# Nanobody variants against a DUF6894 family protein

The target is a DUF6894 family protein from Rhizobiaceae, possibly just one domain of it.

Target sequence: MPGFAFGTKDADGPSPADRMFDFSGLEAAIDEAKKVLAEMALDGIPTKQDQPIWVEIFDAEFNRVAKVALQISIEIGSGRAEHS

Starting nanobody (both chains are numbered sequentially): QVQLQESGGGLVQAGGSLRLSCAASGGTSSIRAMGWFRQAPGKEREFVAASFLRASLTYYADSVRGRFTISRDNAKNTVYLEMNSLKPEDTAVYYCAARTRFNLDLDDEEEYDFWGQGTQVTVSS

Predicted structure:
């Protein structure tokens, strides 16, 4: 089974991709990286649009083959009272 | 507060198998990963295996990879360590540990907040 490593960036900062996990292929590694990203979001949702959190996926030769990221976009409407 | 209870240790001949269990109780909703460490007489405690409880990632020490399997039953807040092809060097007290912090450093003992009392595994030649 091919090995992949995950590098992460959460609210507390980056962590290097130094542990290999076995998956059936890249698609399976991406699916698991999404779950890792969801777990990281539980510890701190990005509160600014320029501070995303992510998981980067590296193959056995340490090439980056995918990146899964979460960013919050906020659009604030005008606050107005009803005209009644 | 989280409490961990190990079971399943004992005496087994080399080449044999054992299954350890670790049941968590108390504030278990905060647990993000559980794992196993072991300490042989006269040695420092060392990482064996760990699993996240929601993500499906598991991690093993090189010395046990291919022989030991960690699994979990989230409905029972329990993790298992199935130990096959046991060797005399696997003789140790095995400790269950749990952590509330999420990161991929599953083998870092300092990241684990809660510990069981340990269960003895003895492998005779």
């Amino acid at each position: 089974m091919p090995g992949f490593a995950f590098g992460t960036k959460d609210a507390d900062g980056p962590s290097p991709a130094d542990r290999m996990f076995d998956f059936s292929g890249l698609e399976a590694a991406i699916d698991e990286a999404k779950k890792v990203l969801a777990e990281m979001a539980l510890d701190g949702i990005p509160t600014k649009q320029d501070q995303p959190i992510w998981v980067e996926i590296f193959d056995a030769e340490f090439n980056r083959v995918a990146k899964v990221a979460l960013q919050i976009s906020i659009e604030i409407g005008s606050g107005r009272a009803e005209h009644s | 507060q989280v409490q961990l209870q190990e079971s399943g240790g004992g005496l087994v001949q080399a080449g044999g198998s054992l299954r350890l269990s670790c049941a968590a109780s108390g504030g278990t909703s905060s647990i993000r990963a559980m794992g196993w460490f072991r300490q042989a007489p006269g040695k420092e405690r060392e990482f064996v295996a760990a699993s996240f409880l929601r993500a499906s990632l598991t991690y093993y020490a090189d010395s046990v990879r291919g022989r030991f399997t960690i699994s979990r039953d989230n409905a029972k807040n329990t993790v298992y360590l199935e130990m096959n092809s046991l060797k005399p060097e696997d003789t140790a007290v095995y400790y269950c540990a749990a952590r509330t912090r999420f990161n991929l450093d599953l083998d870092d003992e300092e990241e684990y907040d809660f510990w069981g009392q340990g269960t003895q595994v003895t492998v005779s030649s």

Every structure and binding outcome here is a computational prediction, and none comes from an experiment.

## 1. Ala55Glu/Leu106Glu

This pair of replacements in the nanobody is predicted to be very harmful. In the starting design, CDR2 residue Ala55 just grazes the target's helix at Glu32 and Lys35, and CDR3 residue Leu106 grazes the target's Arg19. The variant cannot be placed reliably on the target, so its contacts are unknown. Although each new glutamate has a positive neighbor, Glu55 would also sit near the target's Glu32 and Glu39, where repulsion is plausible. The starting design remains the parent sequence.

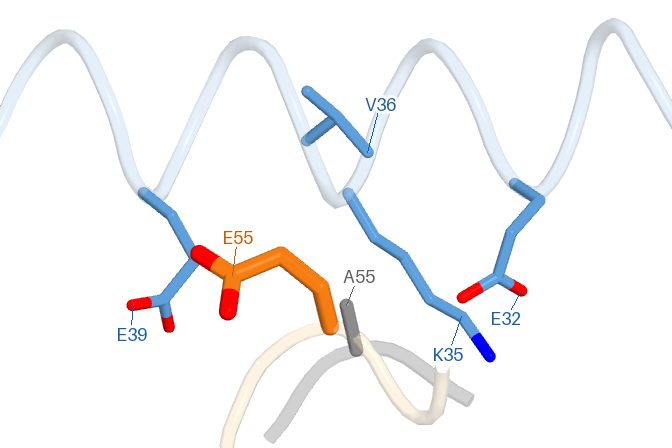
Ala55Glu, laid onto the parent's pose near target Glu32, Lys35, Val36 and Glu39, with the old side chain in gray, the new one in orange and target residues in blue. Here and below, any dashes link polar atoms that lie close in one sampled model; only those that persist from model to model count as bonds in the text.

## 2. Leu57Ile/Tyr59Ile

These CDR2 replacements are predicted to be harmless, with no real gain. Ile57 keeps leucine's place against the target's Phe6, Phe21, Phe23 and Glu32 but lets go of Val36. Ile59 still meets the target's Arg19 but loses tyrosine's contact with Phe21. Meanwhile, the nanobody's Leu104 picks up Phe21, and its Asp105 stops leaning on Arg19. The aromatic patch stays covered by hydrophobic side chains, which may be why little changes. The parent sequence is retained.

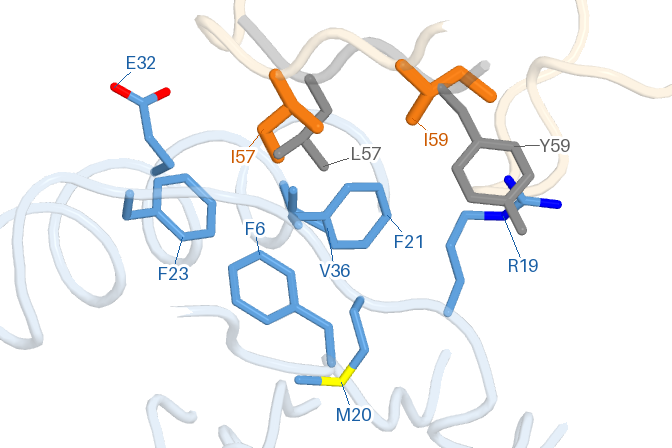
Leu57Ile/Tyr59Ile with target residues including Phe6, Arg19, Phe21 and Phe23.

## 3. Arg54Lys/Ser56Lys

The predicted effect is neutral, and neither lysine is carried forward. In CDR2, Arg54 lies along the target's Glu39 and forms a salt bridge with it. Lys54 preserves the bridge without the close packing. Lys56 keeps serine's backbone hydrogen bond to the target's Glu32 and also rests against that residue. Either basic side chain seems able to serve Glu39, and a backbone bond can survive a change of side chain.

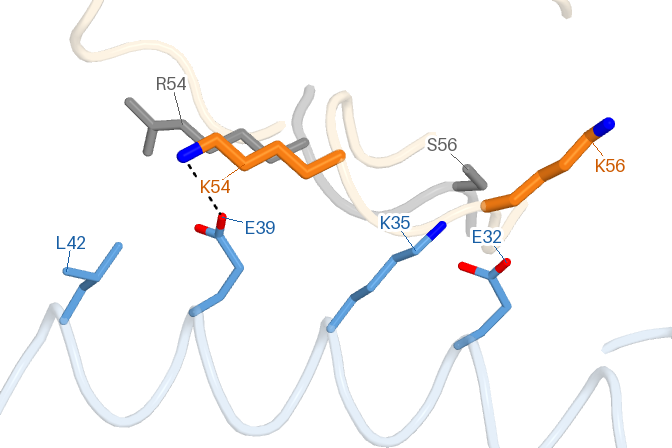
Arg54Lys/Ser56Lys beside target Glu32, Lys35, Glu39 and Leu42.

## 4. Leu106Arg/Asp107Val

This CDR3 variant is predicted to be harmful. In the parent sequence, Asp107 forms a salt bridge with the target's Arg19, which Leu106 only brushes. No dependable complex emerges for the variant, but the chemistry suggests two problems: valine cannot make that bridge, and Arg106 brings a positive charge toward another arginine. Both replacements are dropped.

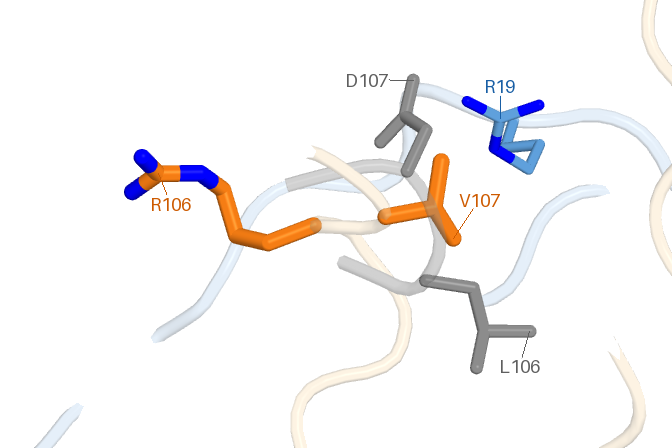
Leu106Arg/Asp107Val next to target Arg19.

## 5. Arg32Gly/Asp105Ser

The predicted effect of this pair is negative, so the parent sequence stands. Arg32, in CDR1, forms salt bridges with the target's Glu39 and Asp43 and hydrogen bonds to the Glu39 backbone. Glycine has no side chain to do any of this. Asp105, in CDR3, has a more mixed role, pairing with the target's Arg19 while sitting near the like-charged Asp18. The variant's placement is uncertain, and losing Arg32 is a likely cause, though not one isolated here.

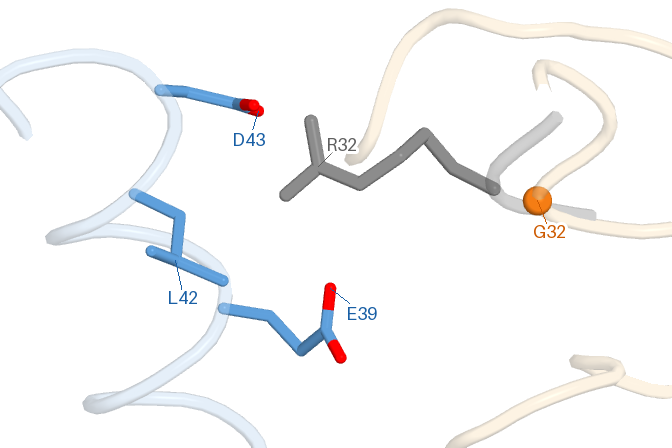
Arg32Gly facing target Glu39, Leu42 and Asp43.

## 6. Arg32His/Phe102Ile

Together these replacements are predicted to be harmful, and they are discarded. Histidine is shorter than arginine and mostly uncharged at neutral pH, making it a poor substitute opposite the target's Glu39 and Asp43. In CDR3, Phe102 lies across Val36, Glu39 and Met40 of the same target helix, a surface that isoleucine would probably cover less fully. Both explanations are inferences, since the variant has no trustworthy binding geometry.

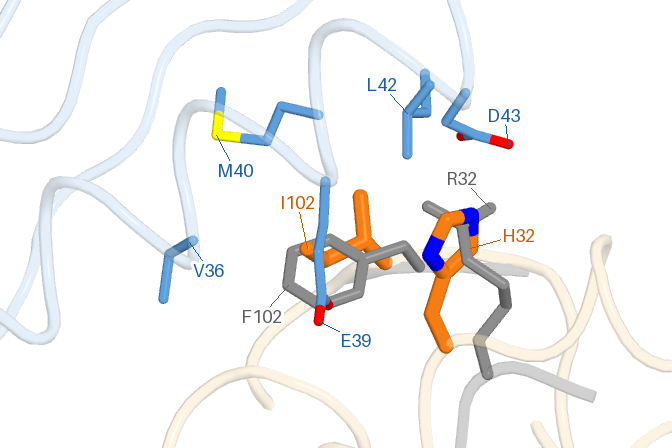
Arg32His/Phe102Ile along the target helix at Val36, Glu39, Met40 and Asp43.

## 7. Tyr59Asp/Phe102Trp

Here the predicted effect is strongly negative. Tyr59 rests against the target's Arg19 and Phe21. Aspartate might complement the arginine, but it would trade a broad ring for a charge beside Phe21. Tryptophan at 102 stays aromatic, yet may be too bulky for the site by the target's Val36 and Met40. Without a settled pose, neither possibility can be checked, and the parent sequence is unchanged.

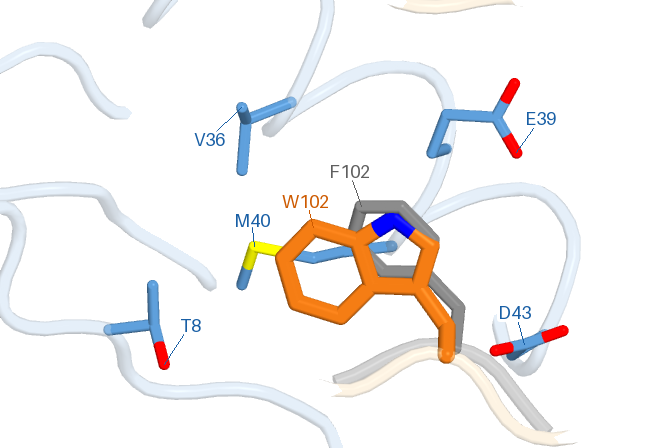
Phe102Trp among target Thr8, Val36, Glu39, Met40 and Asp43.

## 8. Arg32Tyr/Tyr59Glu

This combination is predicted to be very harmful and is not kept. How the variant would sit on the target is unclear. Tyrosine can donate a hydrogen bond, but it cannot reproduce Arg32's salt bridges to the target's Glu39 and Asp43. Glu59 again puts an acid beside the target's Phe21. Both variants with an acid at 59 fare especially badly, which suggests that the position prefers a nonpolar surface, although each carries a second replacement.

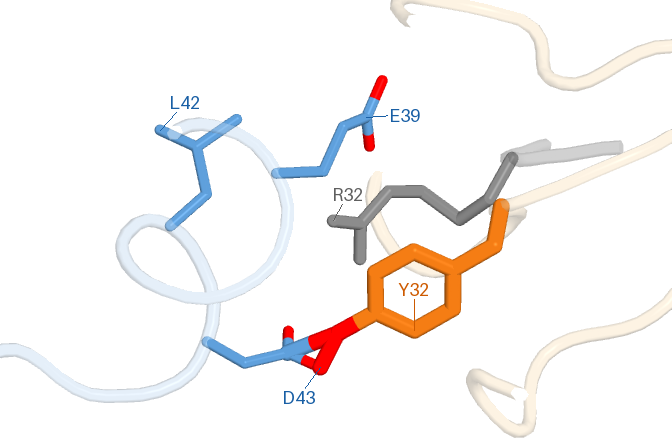
Arg32Tyr opposite target Glu39, Leu42 and Asp43.

## 9. Phe102Tyr/Leu106Tyr

Introducing these two tyrosines into CDR3 has a large negative predicted effect. Tyr102 adds only a hydroxyl to the ring that covers the target's Val36 and Met40, but burying a hydroxyl without a partner can be costly. Tyr106 adds bulk where leucine has only a glancing contact with the target's Arg19. The modelled complex is too uncertain to show which matters, and the parent sequence stays.

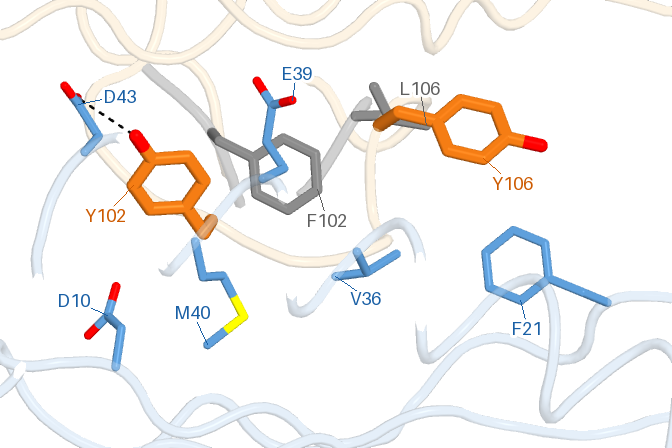
Phe102Tyr/Leu106Tyr with target residues including Phe21, Val36, Glu39 and Met40.

## 10. Arg54Val/Ala55Trp

This CDR2 pair is predicted to be highly harmful, and it is set aside. Valine removes the charge through which both Arg54 and Lys54 pair with the target's Glu39. Tryptophan puts a very large side chain where alanine already reaches the target's Glu32 and Lys35. A lost salt bridge, crowding against the helix, or both could explain why the variant finds no convincing position.

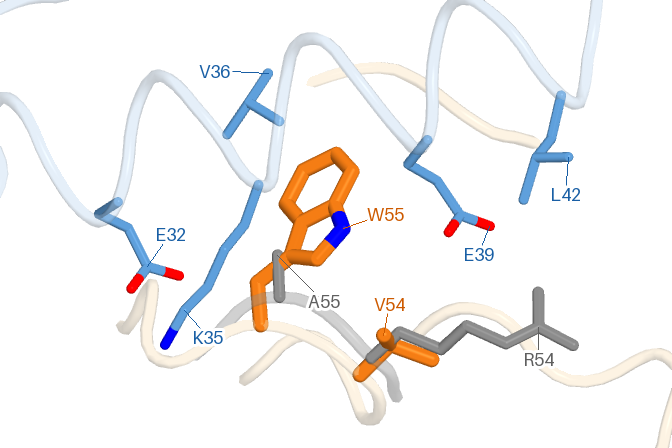
Arg54Val/Ala55Trp by the target helix at Glu32, Lys35, Val36 and Glu39.

## 11. Ala55Val/Asp105Ala

These replacements are predicted to be helpful. Where alanine only skims the target helix, Val55 nestles against Lys35, Val36 and Glu39. A small nonpolar side chain apparently fills this space without the charge of glutamate or the bulk of tryptophan. Ala105 gives up the salt bridge to the target's Arg19, leaving a faint contact, but it also removes a negative charge near the target's Asp18. Better packing, less repulsion or both may account for the gain. This variant becomes the parent sequence.

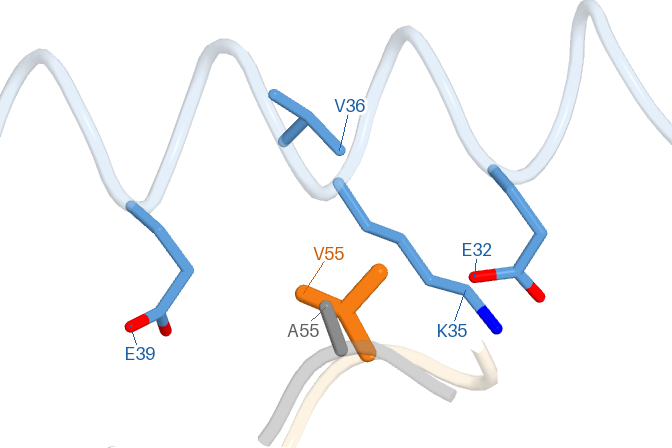
Ala55Val beside target Glu32, Lys35, Val36 and Glu39.

## 12. Tyr59Leu/Arg99Met

The predicted effect is positive, and both replacements join the parent sequence. Leu59 contacts the target's Arg19 and Phe21 just as tyrosine does, so an aromatic ring seems unnecessary here. Position 99, in CDR3, makes no consistent contact with the target as either arginine or methionine. The contacts therefore do not explain the improvement, and neither replacement can take the credit alone.

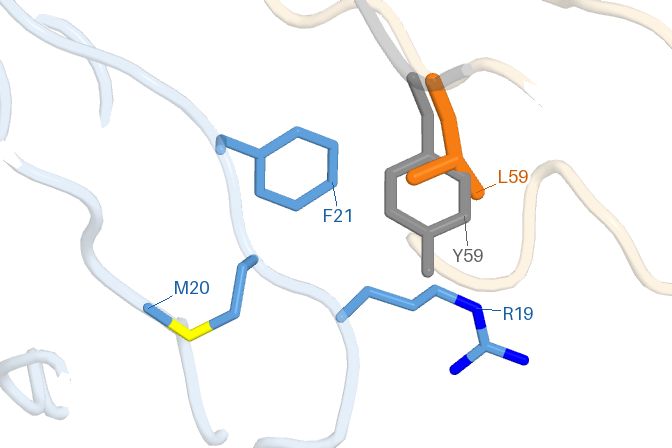
Tyr59Leu against target Arg19, Met20 and Phe21.

## 13. Arg32Gln/Leu59Ile

Relative to the updated parent sequence, this variant is predicted to be very harmful, and it is dropped. Arg32 makes its salt bridges to the target's Glu39 and Asp43, bonds to the Glu39 backbone and also lies against Leu42. Gln32 retains only a marginal contact with Glu39. Ile59 keeps the target's Arg19 but loses Phe21, while the nanobody's Leu104 gains a backbone hydrogen bond to Arg19. Since Ile59 is tolerated in variant 2, albeit in another background, the loss of Arg32 is the likelier cause.

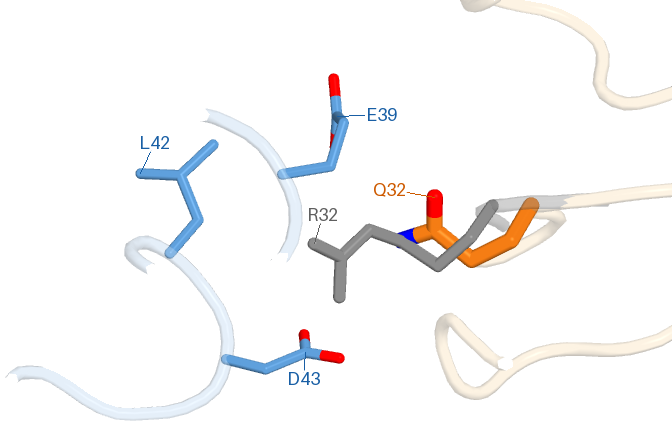
Arg32Gln near target Glu39, Leu42 and Asp43.

## 14. Ser56Asn/Leu57Tyr

A strongly negative effect is predicted for this CDR2 pair, so the parent sequence holds. Leu57 sits among the target's Phe6, Phe21 and Phe23, where a longer, rigid, hydroxyl-bearing tyrosine may not fit. Ser56 bonds to the target's Glu32 through the backbone, and lysine is tolerated there in variant 3. That makes Tyr57 the stronger suspect, although the variant's pose is unresolved and Asn56 cannot be cleared.

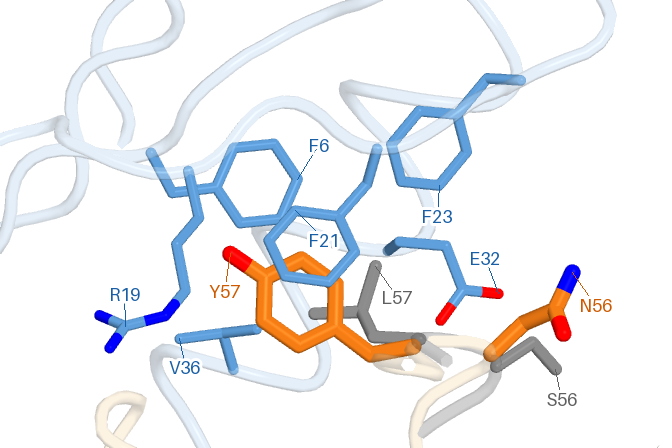
Ser56Asn/Leu57Tyr with target residues including Phe6, Phe21, Phe23 and Glu32.

## 15. Leu59Val/Leu106Tyr

The pair is predicted to be harmless but no improvement, and it is not adopted. The shorter Val59 keeps the target's Phe21 and loses Arg19, while Tyr106 lies firmly against both, where leucine only brushes them. Elsewhere, the nanobody's Ser56 gains a hydrogen bond to the target's Lys35, and its Arg101 settles against Asp43. In exchange, Val55 loses the target's Glu39 and Leu57 loses Phe6. These shifts appear to cancel. Tolerance of Tyr106 here also points toward Tyr102 as the problem in variant 9, though the backgrounds differ.

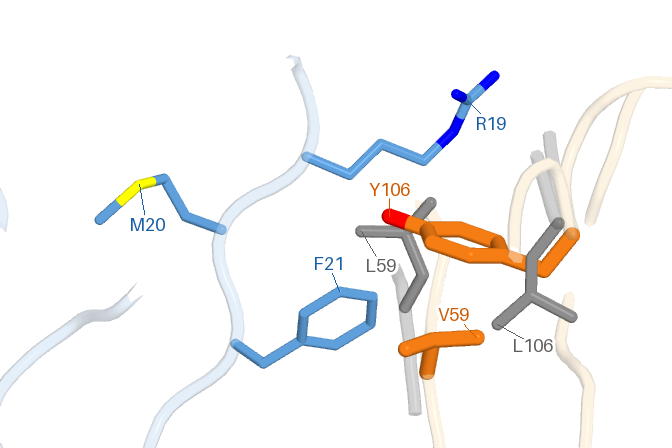
Leu59Val/Leu106Tyr around target Arg19, Met20 and Phe21.

## 16. Leu57Ile/Thr58Ile

This CDR2 variant is predicted to be helpful and becomes the parent sequence. Ile57 holds on to the target's Phe6, Phe21 and Phe23 and adds Glu32. Position 58 only skims the target's Phe21, whether it is threonine or isoleucine. The nanobody's Ser56 now rests against the target's Glu32 and its Leu104 against Phe21, while Val55 loses Glu39 and Leu59 loses Arg19. A snugger fit around the phenylalanines is plausible. However, Ile57 is part of a neutral pair in variant 2, so the gain may depend on Ile58 or on the other replacements now present.

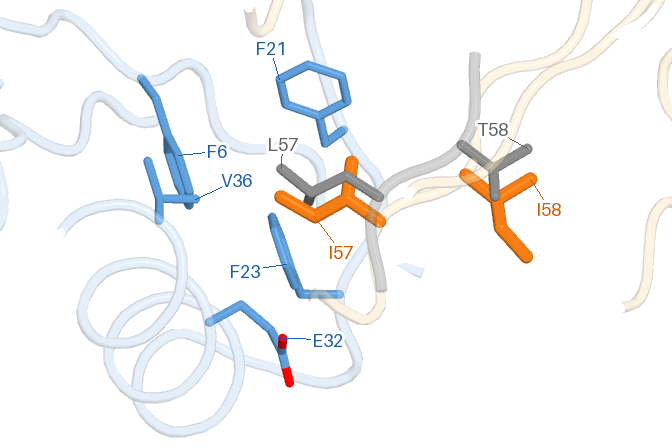
Leu57Ile/Thr58Ile by target Phe6, Phe21, Phe23, Glu32 and Val36.

## 17. Arg101Lys/Leu106Glu

For these CDR3 replacements the predicted effect is negative, and the parent sequence is kept. Lys101 preserves arginine's salt bridge to the target's Asp12. Glu106 makes only faint contact with the target's Arg19 and Phe21, forming no salt bridge. The contacts change too little to explain the decline, though an unpaired charge near Phe21 could be costly, and Glu106 also appears in the unfavorable variant 1.

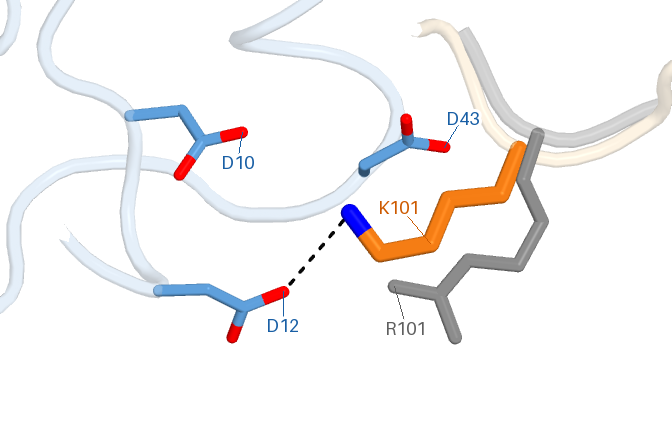
Arg101Lys near target Asp10, Asp12 and Asp43.

## The resulting design and the target's preferences

The best design overall is variant 16, which carries Ala55Val/Leu57Ile/Thr58Ile/Tyr59Leu/Arg99Met/Asp105Ala. It is predicted to bind far better than the starting nanobody, and its interface is modelled with confidence.

Final nanobody: QVQLQESGGGLVQAGGSLRLSCAASGGTSSIRAMGWFRQAPGKEREFVAASFLRVSIILYADSVRGRFTISRDNAKNTVYLEMNSLKPEDTAVYYCAAMTRFNLALDDEEEYDFWGQGTQVTVSS

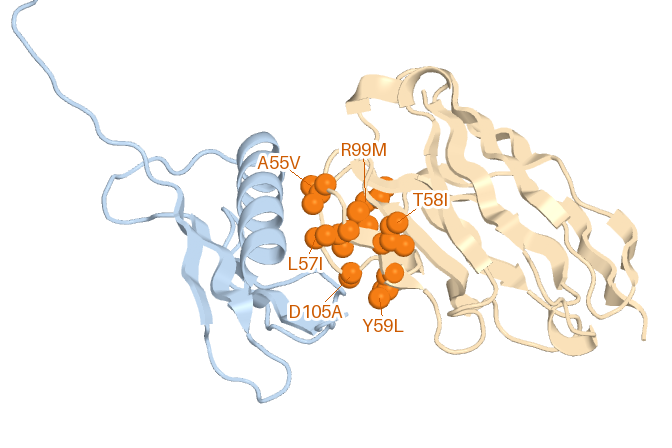
The whole final complex, with the target in pale blue, the nanobody in pale orange and the side chains that differ from the start as orange spheres.

Along the target's helix, the predictions favor positive charge opposite Glu39 and Asp43. The nanobody's Arg32 reaches both, and every variant that replaces it fares worse. Position 54 appears to accept arginine or lysine as a partner for Glu39. Phe102 covers the target's Val36, Glu39 and Met40 and makes a backbone hydrogen bond to Asp43, and no variant with isoleucine, tyrosine or tryptophan there matches its parent sequence. A compact valine suits position 55, against the target's Glu32, Lys35 and Val36, while position 56 supplies a backbone hydrogen bond to Glu32.

On the target's aromatic patch of Phe6, Phe21 and Phe23, the predictions favor medium-sized aliphatic side chains, here the nanobody's Ile57, Leu59 and Leu104. Salt bridges line the edges, from the nanobody's Asp107 to the target's Arg19, from Arg101 to Asp12, and from framework Arg65 to Asp22, although position 65 is never varied. The bridge from nanobody position 105 appears dispensable.

In the nanobody, the predictions argue against acids at 55 and 59, either charge at 106, large aromatics at 55 and 57, and removing the charges at 32, 54 or 107. Because every variant pairs two replacements, these preferences for individual positions remain inferences.